Target, large ribosomal subunit protein bL21: MHAVMETGGKQYRVTTGDVVQVEKCVGQVGDKVEIRSLLLLQDDQGVTVDPEQIKTAKVVGEILQQGRNRKVVVFKKKRRKNYRRTQGHRQAFTRLKILEIVK

Starting nanobody binder, with each chain numbered sequentially: EVQLVESGGGLVQAGGSLRLFCAASGFDFREYYFAWLRQAPGKRREWVALILIGGDTYYAKSVKDRFTISRDNAKNTVSLQMNSLKPEDTAIYFCAKRRMYRLIYTESWGQGTQVTVSS

Computed backbone of the complex, before any changes:
Amino acid sequence: MHAVMETGGKQYRVTTGDVVQVEKCVGQVGDKVEIRSLLLLQDDQGVTVDPEQIKTAKVVGEILQQGRNRKVVVFKKKRRKNYRRTQGHRQAFTRLKILEIVK
Amino acid sequence: EVQLVESGGGLVQAGGSLRLFCAASGFDFREYYFAWLRQAPGKRREWVALILIGGDTYYAKSVKDRFTISRDNAKNTVSLQMNSLKPEDTAIYFCAKRRMYRLIYTESWGQGTQVTVSS
């Protein structure tokens, strides 16, 4: 079974056992989290997309890590004069282990 | 304001093809995922196809392998290619924009376009 879940304004296709990096969730490493913002469920019977049919479902994950990324923005010299600026852009993230998709 | 305008419907023989278009305006197209829904006379509106923000697609079993949904973020359009049409595909087809954010689900759709498949 797969789910497409929303967290932090982004969408993630997940199944049990996946480790996914998402926008930061509240909690500590080891905490279990429930994600109920689901867009669809997919199983052998088909795809369920109706919000009324999905609203009882959830994705249960375990927080493995809370961290921050550094992202560097690089401008290509071909298009501009020789300006180049490297900046660290920190994005807080959470790594989740998907424990269960509950219907 | 917010508008979704469906077009491309018409009368077609069984086994034929049609391509539907949905022109979107008045909102940030890239923040939404889209669905095609349909409603036959006397029936409930049903889901047909869905395309996520990232481009992944999903289909109802009744249309899988016959219909293809696509989106063009540069033109703010959603399309539905319908092949191997059957009389059972006769319906008004609606383009729906959808968003899920922090448990808040929003959806709206246009006026629809009629597709009629004759025997």

Every binding outcome here is computed from a predicted structure, and neither is measured.

## Step 1: Y33->A, Y58->A

Binder Y33 rests on target L39, while binder Y58 hydrogen-bonds to target R13 and lies against L40, Q42 and V47. What happens to predicted binding with both cut to alanine is that it drops sharply. The variant has no reliable pose, probably because too much aromatic surface is lost. The start remains the parent sequence, on which each step builds.

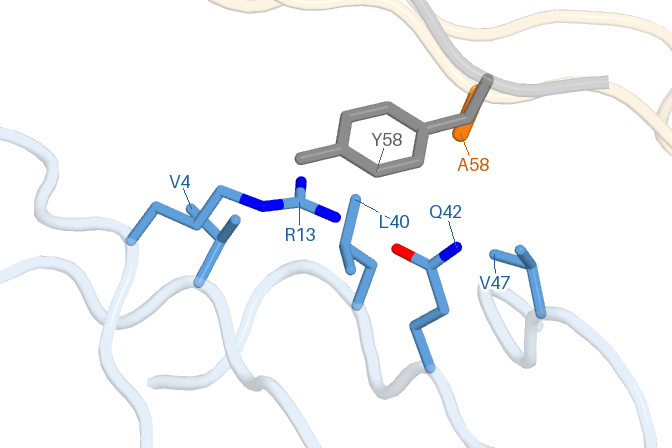
Y58->A near target V4, R13, L40, Q42 and V47, with the old side chain gray, the new one orange and target residues blue. These views use one predicted model apiece and draw its polar contacts as dashes; some don't hold up in repeat predictions, and the text doesn't count them.

## Step 2: Y105->I

Binder Y105, in CDR3, sits against target P51. What is modeled in this case is isoleucine there, and it appears to enhance binding. I105 keeps the contact, and binder R98 gains a hydrogen bond to the target V49 backbone. Binder Y101 leaves target G9, and binder R102 and L103 lose backbone hydrogen bonds to target E6 and S37. The smaller side chain may let the loop settle differently. This variant becomes the parent sequence.

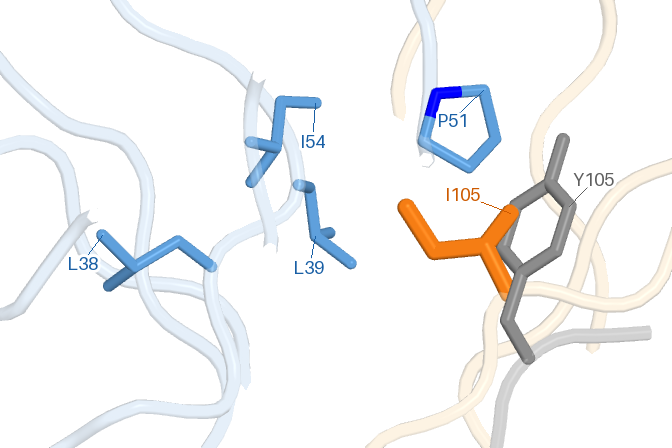
Y105->I beside target L38, L39, P51 and I54.

## Step 3: Y33->R, L52->I, Y59->H, I105->V

Binder Y33, L52 and I105 meet target L39, V4 and P51 respectively, and binder Y59 grazes target V47. So, this variant versus the parent sequence: it is predicted to bind far more weakly. No dependable complex emerges. A charge beside nonpolar target L39 is a plausible cause, though no substitution is isolated.

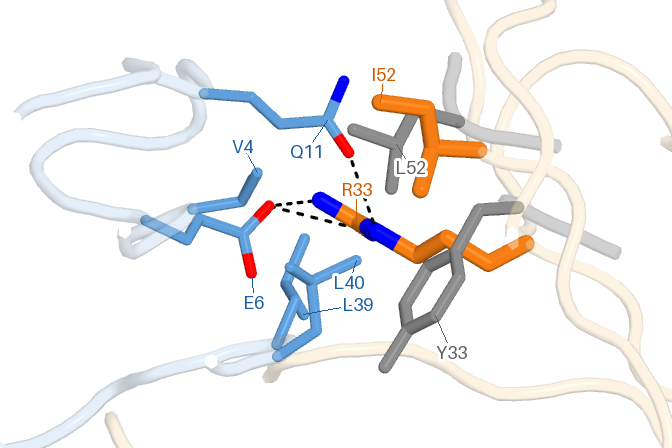
Y33->R and L52->I with target V4, E6, Q11, L39 and L40.

## Step 4: L52->K, M100->Y

Binder L52 touches target V4, and binder M100 nestles among target E6, S37, L38 and L39. With lysine and tyrosine in their places, predicted binding goes down steeply. The binder cannot be placed with confidence. Lysine may bury a charge, or tyrosine may be too bulky for the space methionine fills.

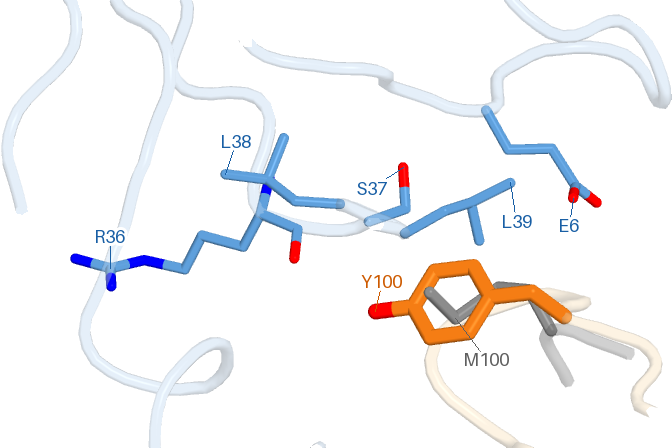
M100->Y, overlaid on the parent's pose, among target E6, R36, S37, L38 and L39.

## Step 5: L50->M, R98->L

Binder L50 contacts target V49, while binder R98 bonds to that residue's backbone and leans on target P51. What is modeled is methionine at 50 with leucine at 98, and it appears to impair binding severely. The pose becomes uncertain. A leucine side chain cannot donate arginine's hydrogen bond, which may explain the loss, although methionine could contribute.

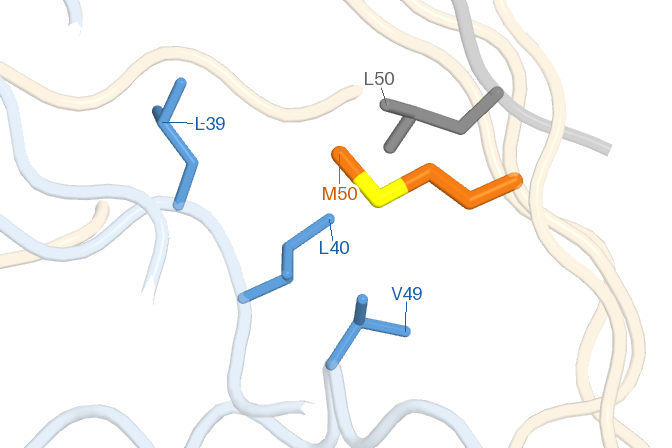
L50->M near target L39, L40 and V49.

## Step 6: I53->Y, G54->L

In CDR2, binder I53 lies against target Q11 and bonds to it through the backbone, while binder G54 only brushes it. So, the double variant versus the parent sequence: it is predicted to bind tighter. Y53 stays against Q11 without the bond, L54 finds no lasting partner, and binder L52 now reaches target L40. The ring may offer the glutamine a broader surface. Both substitutions are carried forward.

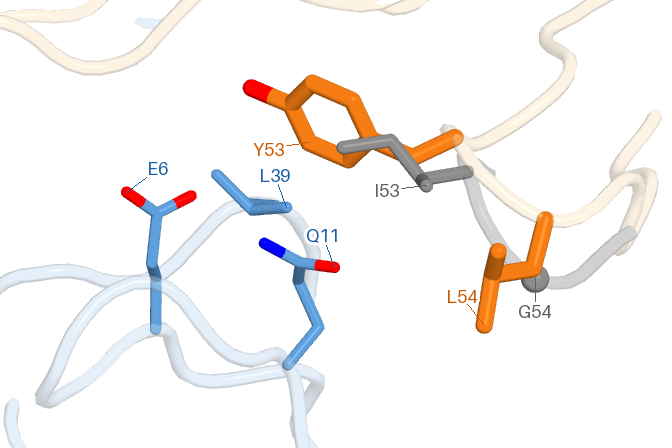
I53->Y and G54->L with target E6, Q11 and L39.

## Step 7: L54->G, Y101->H

Neither binder L54 nor Y101 touches the target consistently. What happens to predicted binding with these substitutions is that it stays about level. The new residues make no stable contact either, which suggests that step 6 owes more to Y53 than to L54. The parent sequence is unchanged.

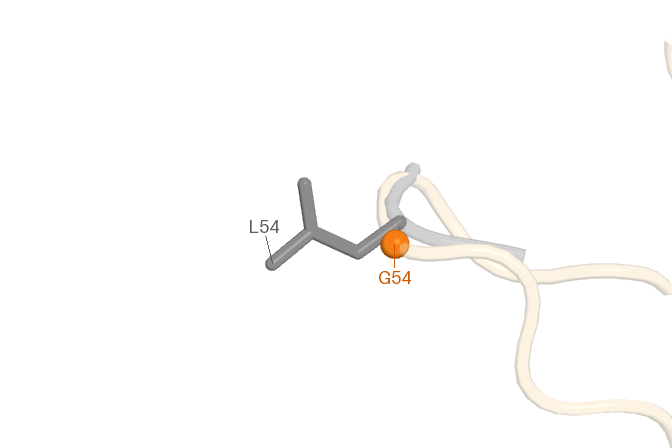
L54->G, with no target residue close enough to draw.

## Step 8: Y53->I, L103->G, I104->K, I105->Y

Binder Y53 meets target Q11, binder L103 covers target R36 and S37, and binder I105 meets target P51; binder I104 has no regular partner. Modeled together, the four substitutions appear to impair binding.

I53 only skims Q11, while Y105 keeps P51. Binder G103 makes backbone hydrogen bonds to target E6 and S37, and binder Y101 and R102 regain target G9 and E6. However, binder L52, K61 and R98 lose their packing against target L40, Q45 and P51 respectively. The added bonds seem not to repay the lost packing.

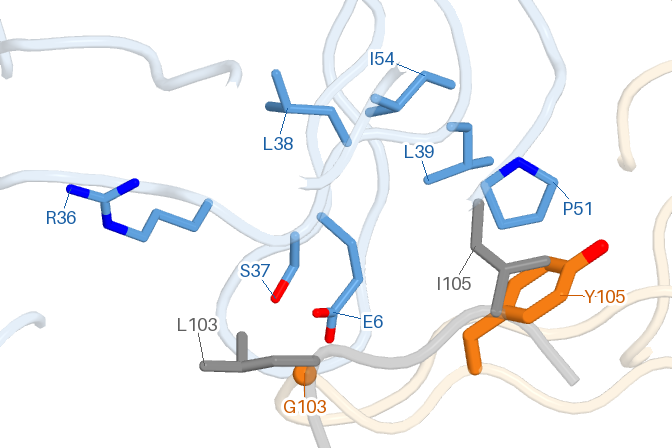
L103->G and I105->Y with target E6, R36, S37, L38, L39, P51 and I54.

## Step 9: Y58->E, R98->Q, M100->N, I105->L

Binder Y58 engages target R13, L40, Q42 and V47. Binder R98 and I105 together hold target V49 and P51, and binder M100 meets target E6 and S37 to L39. Against the parent sequence, this variant is expected to bind much more weakly. No trustworthy pose results, probably because several contact sites are disturbed at once.

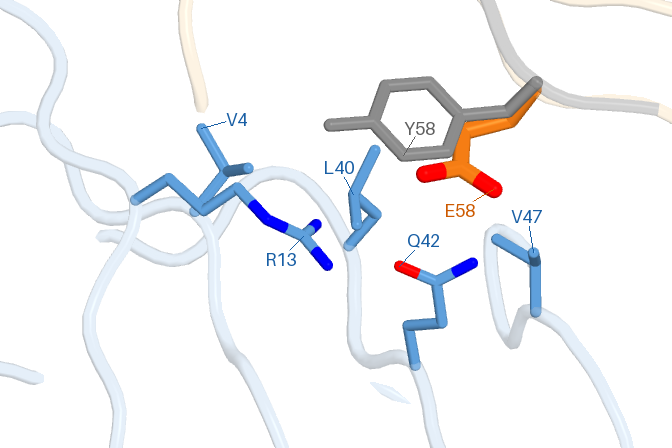
Y58->E, overlaid on the parent's pose, near target V4, R13, L40, Q42 and V47.

## Step 10: Y58->E

Glutamate alone now replaces binder Y58, which bonds to target R13 and covers L40, Q42 and V47. What happens to computed binding is that it falls a long way. E58 forms a salt bridge with R13 but otherwise keeps only V47, and binder L50 loses target V49. A charge pair apparently cannot replace a ring on this largely nonpolar patch.

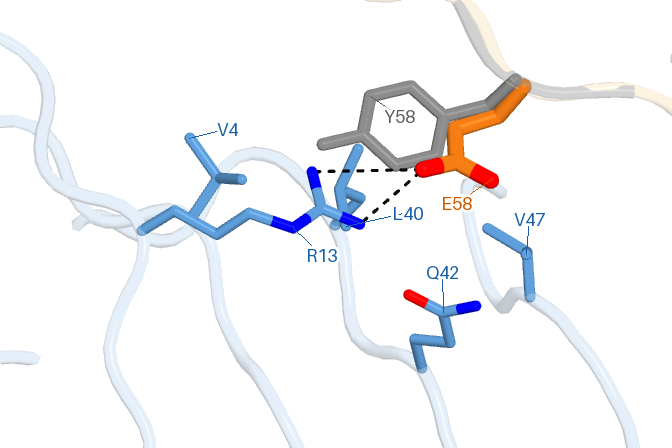
Y58->E beside target V4, R13, L40, Q42 and V47.

## Step 11: Y53->H, L54->G, Y59->W, Y101->H

Binder Y53 rests on target Q11, binder Y59 grazes target V47, and binder L54 and Y101 have no firm contacts. What is modeled is all four substitutions at once, and they appear to enhance binding.

H53 keeps the Q11 contact and adds a hydrogen bond, although binder L52 loses target L40. W59 still only grazes V47, and G54 and H101 stay unengaged. Histidine suits a glutamine amide, and the substitutions at 54 and 101 are jointly neutral in step 7, so H53 is a likely contributor, though W59 cannot be excluded. All four enter the parent sequence.

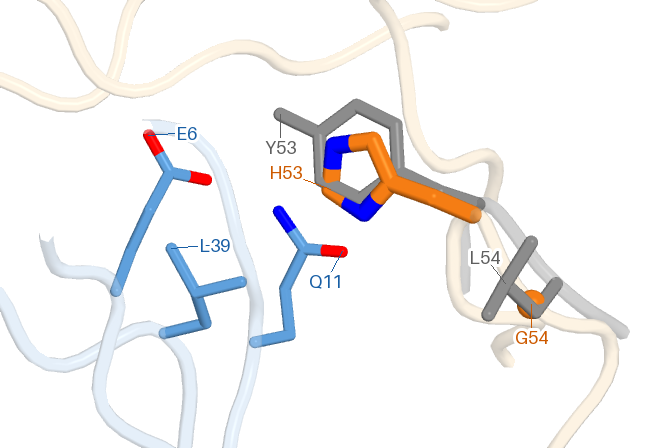
Y53->H and L54->G with target E6, Q11 and L39.

## Step 12: H53->R

Binder H53 both touches and hydrogen-bonds to target Q11. So, the arginine variant versus the parent sequence: it is predicted to bind more weakly. Yet R53 forms a salt bridge with target E6, bonds to the target G9 backbone, and holds Q11 through packing and its own backbone. These contacts do not explain the decline; immobilizing a long, charged side chain may be costly.

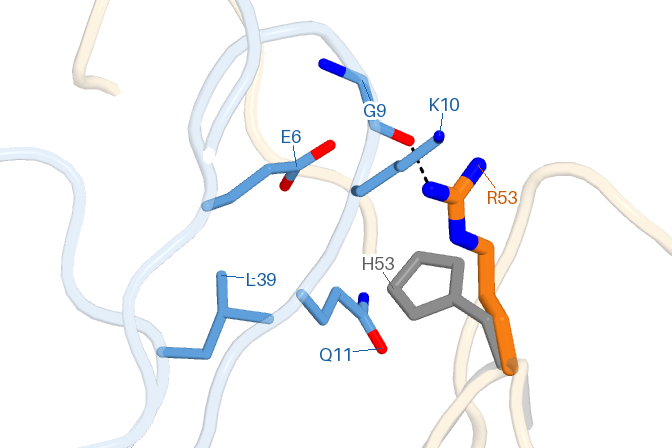
H53->R among target E6, G9, K10, Q11 and L39.

## Step 13: H53->R, M100->L, L103->G, I105->W

Binder H53 holds target Q11, binder M100 and L103 span target R36 to L39, and binder I105 meets target P51. With these substitutions, predicted binding goes down sharply. L100 preserves methionine's contacts and W105 adds target L39, but R53 merely brushes target G9 and Q11, and G103 scarcely reaches S37. Loosening at 53 and 103 may be responsible.

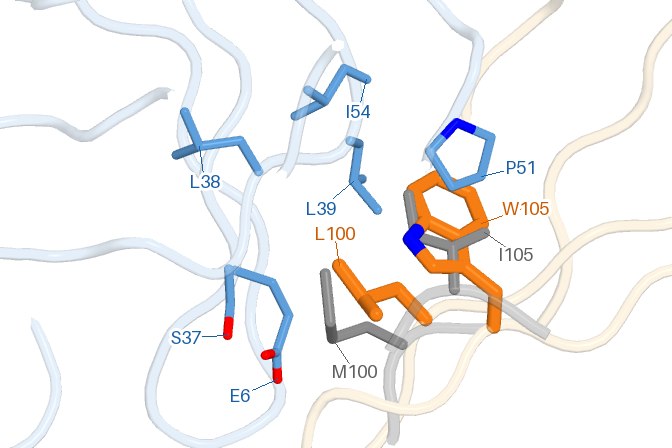
M100->L and I105->W with target E6, S37, L38, L39, P51 and I54.

## Step 14: M100->Q

Binder M100 lies along target S37, L38 and L39. What is modeled here is glutamine, of similar length, and it appears to impair binding greatly. Q100 still touches S37 and L39 and bonds to the L38 backbone, while binder I105 gains target I54. Stripping water from an amide beside leucines probably costs more than the bond returns.

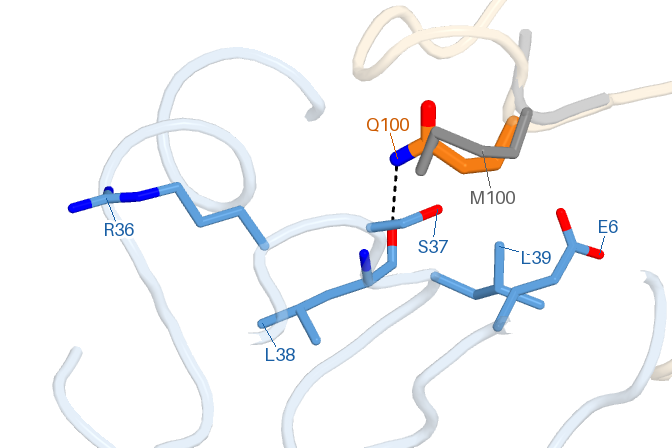
M100->Q among target E6, R36, S37, L38 and L39.

## Step 15: H53->I, W59->Y, H101->Y, L103->G

Binder H53 bonds to target Q11, and binder L103 covers target R36 and S37. Binder W59 skims target V47, while binder H101 is unengaged. Compared with the parent sequence, the variant is predicted to bind far more weakly.

I53 hardly reaches Q11, G103 has no lasting contact, and binder M100 trades target L38 for E6. Contacts at 59 and 101 are unchanged, so the losses at 53 and 103 again look the likelier cause.

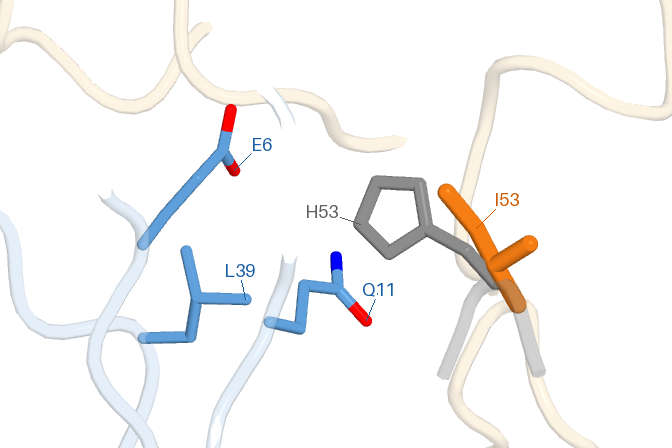
H53->I near target E6, Q11 and L39.

## Step 16: R98->W

Binder R98 bonds to the target V49 backbone and leans on P51. What happens to predicted binding with tryptophan there is that it plunges. The complex has no convincing arrangement. A rigid, bulky ring probably cannot reproduce arginine's reach to the backbone, in keeping with steps 5 and 9.

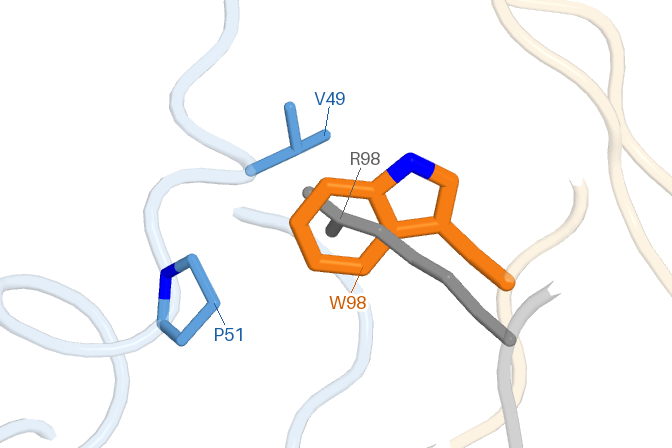
R98->W beside target V49 and P51.

## Step 17: Y58->L

Binder Y58 bonds to target R13 and lies across L40, Q42 and V47. Leucine is modeled in its place, and it appears to impair binding heavily. L58 retains L40 and V47 but loses R13 and Q42. Together with step 10, this suggests that the site needs both tyrosine's broad ring and its hydroxyl.

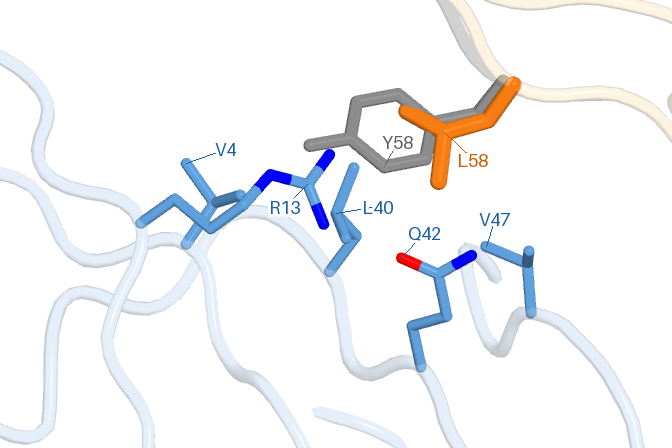
Y58->L with target V4, R13, L40, Q42 and V47.

## Step 18: Y33->D, R98->I

Binder Y33 sits on target L39, and binder R98 holds target V49 and P51. So, this variant versus the parent sequence: its expected binding is much weaker. No reliable pose is found. Aspartate brings charge to a nonpolar contact and isoleucine removes a hydrogen-bond donor, so either could be responsible.

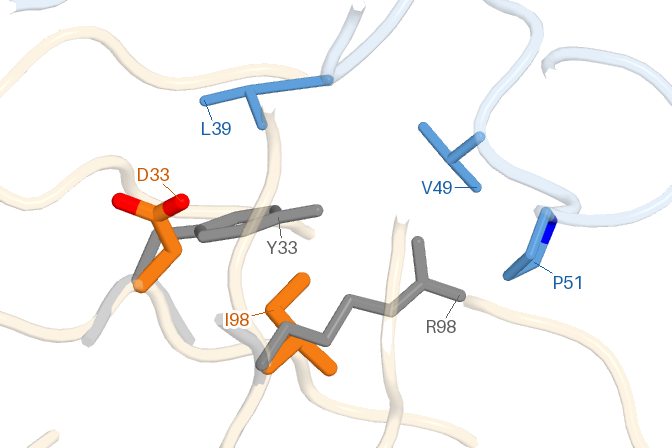
R98->I and Y33->D, overlaid on the parent's pose, with target L39, V49 and P51.

## The resulting design

The best design overall comes from step 11: EVQLVESGGGLVQAGGSLRLFCAASGFDFREYYFAWLRQAPGKRREWVALILHGGDTYWAKSVKDRFTISRDNAKNTVSLQMNSLKPEDTAIYFCAKRRMHRLIITESWGQGTQVTVSS

It differs from the start by I53->H, Y59->W, Y101->H and Y105->I. Its interface is modeled with confidence, and it is predicted to bind far better than the start.

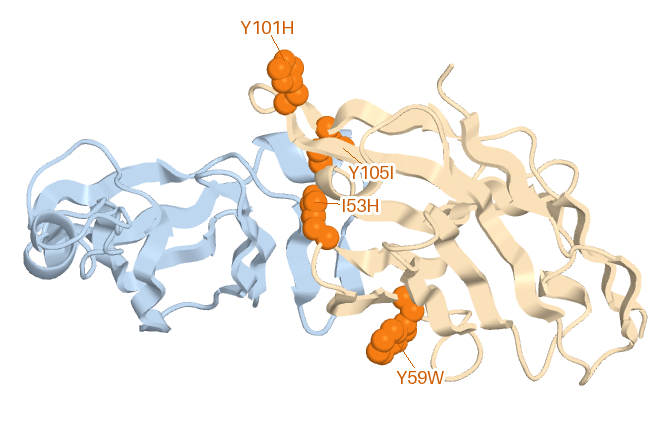
The whole final complex, with the target pale blue, the binder pale orange and side chains that differ from the start as orange spheres.

## What the target wants

The predictions favor nonpolar packing supported by well-placed hydrogen bonds. Single substitutions give the clearest evidence, pointing to binder tyrosine at 58 for target R13, L40, Q42 and V47, arginine at 98 for the target V49 backbone, and nonpolar methionine at 100 along target S37 to L39. At binder 53, histidine bonded to target Q11 is preferred over arginine.

Isoleucine at binder 105 suits target P51 better than tyrosine does. Combined substitutions suggest, less firmly, keeping binder Y33, L50, L52 and L103 as packing residues. Framework W47 and K61 also meet the target, at V47 and V49 and at Q45 respectively, but are never varied. Binder 54 and 101 appear tolerant.

The predictions disfavor charge on the nonpolar contacts, glycine at binder 103, and trading a well-fitting side chain for an extra polar bond: binder E58, R53 and Q100 each make a new salt bridge or hydrogen bond, yet each is predicted to weaken binding.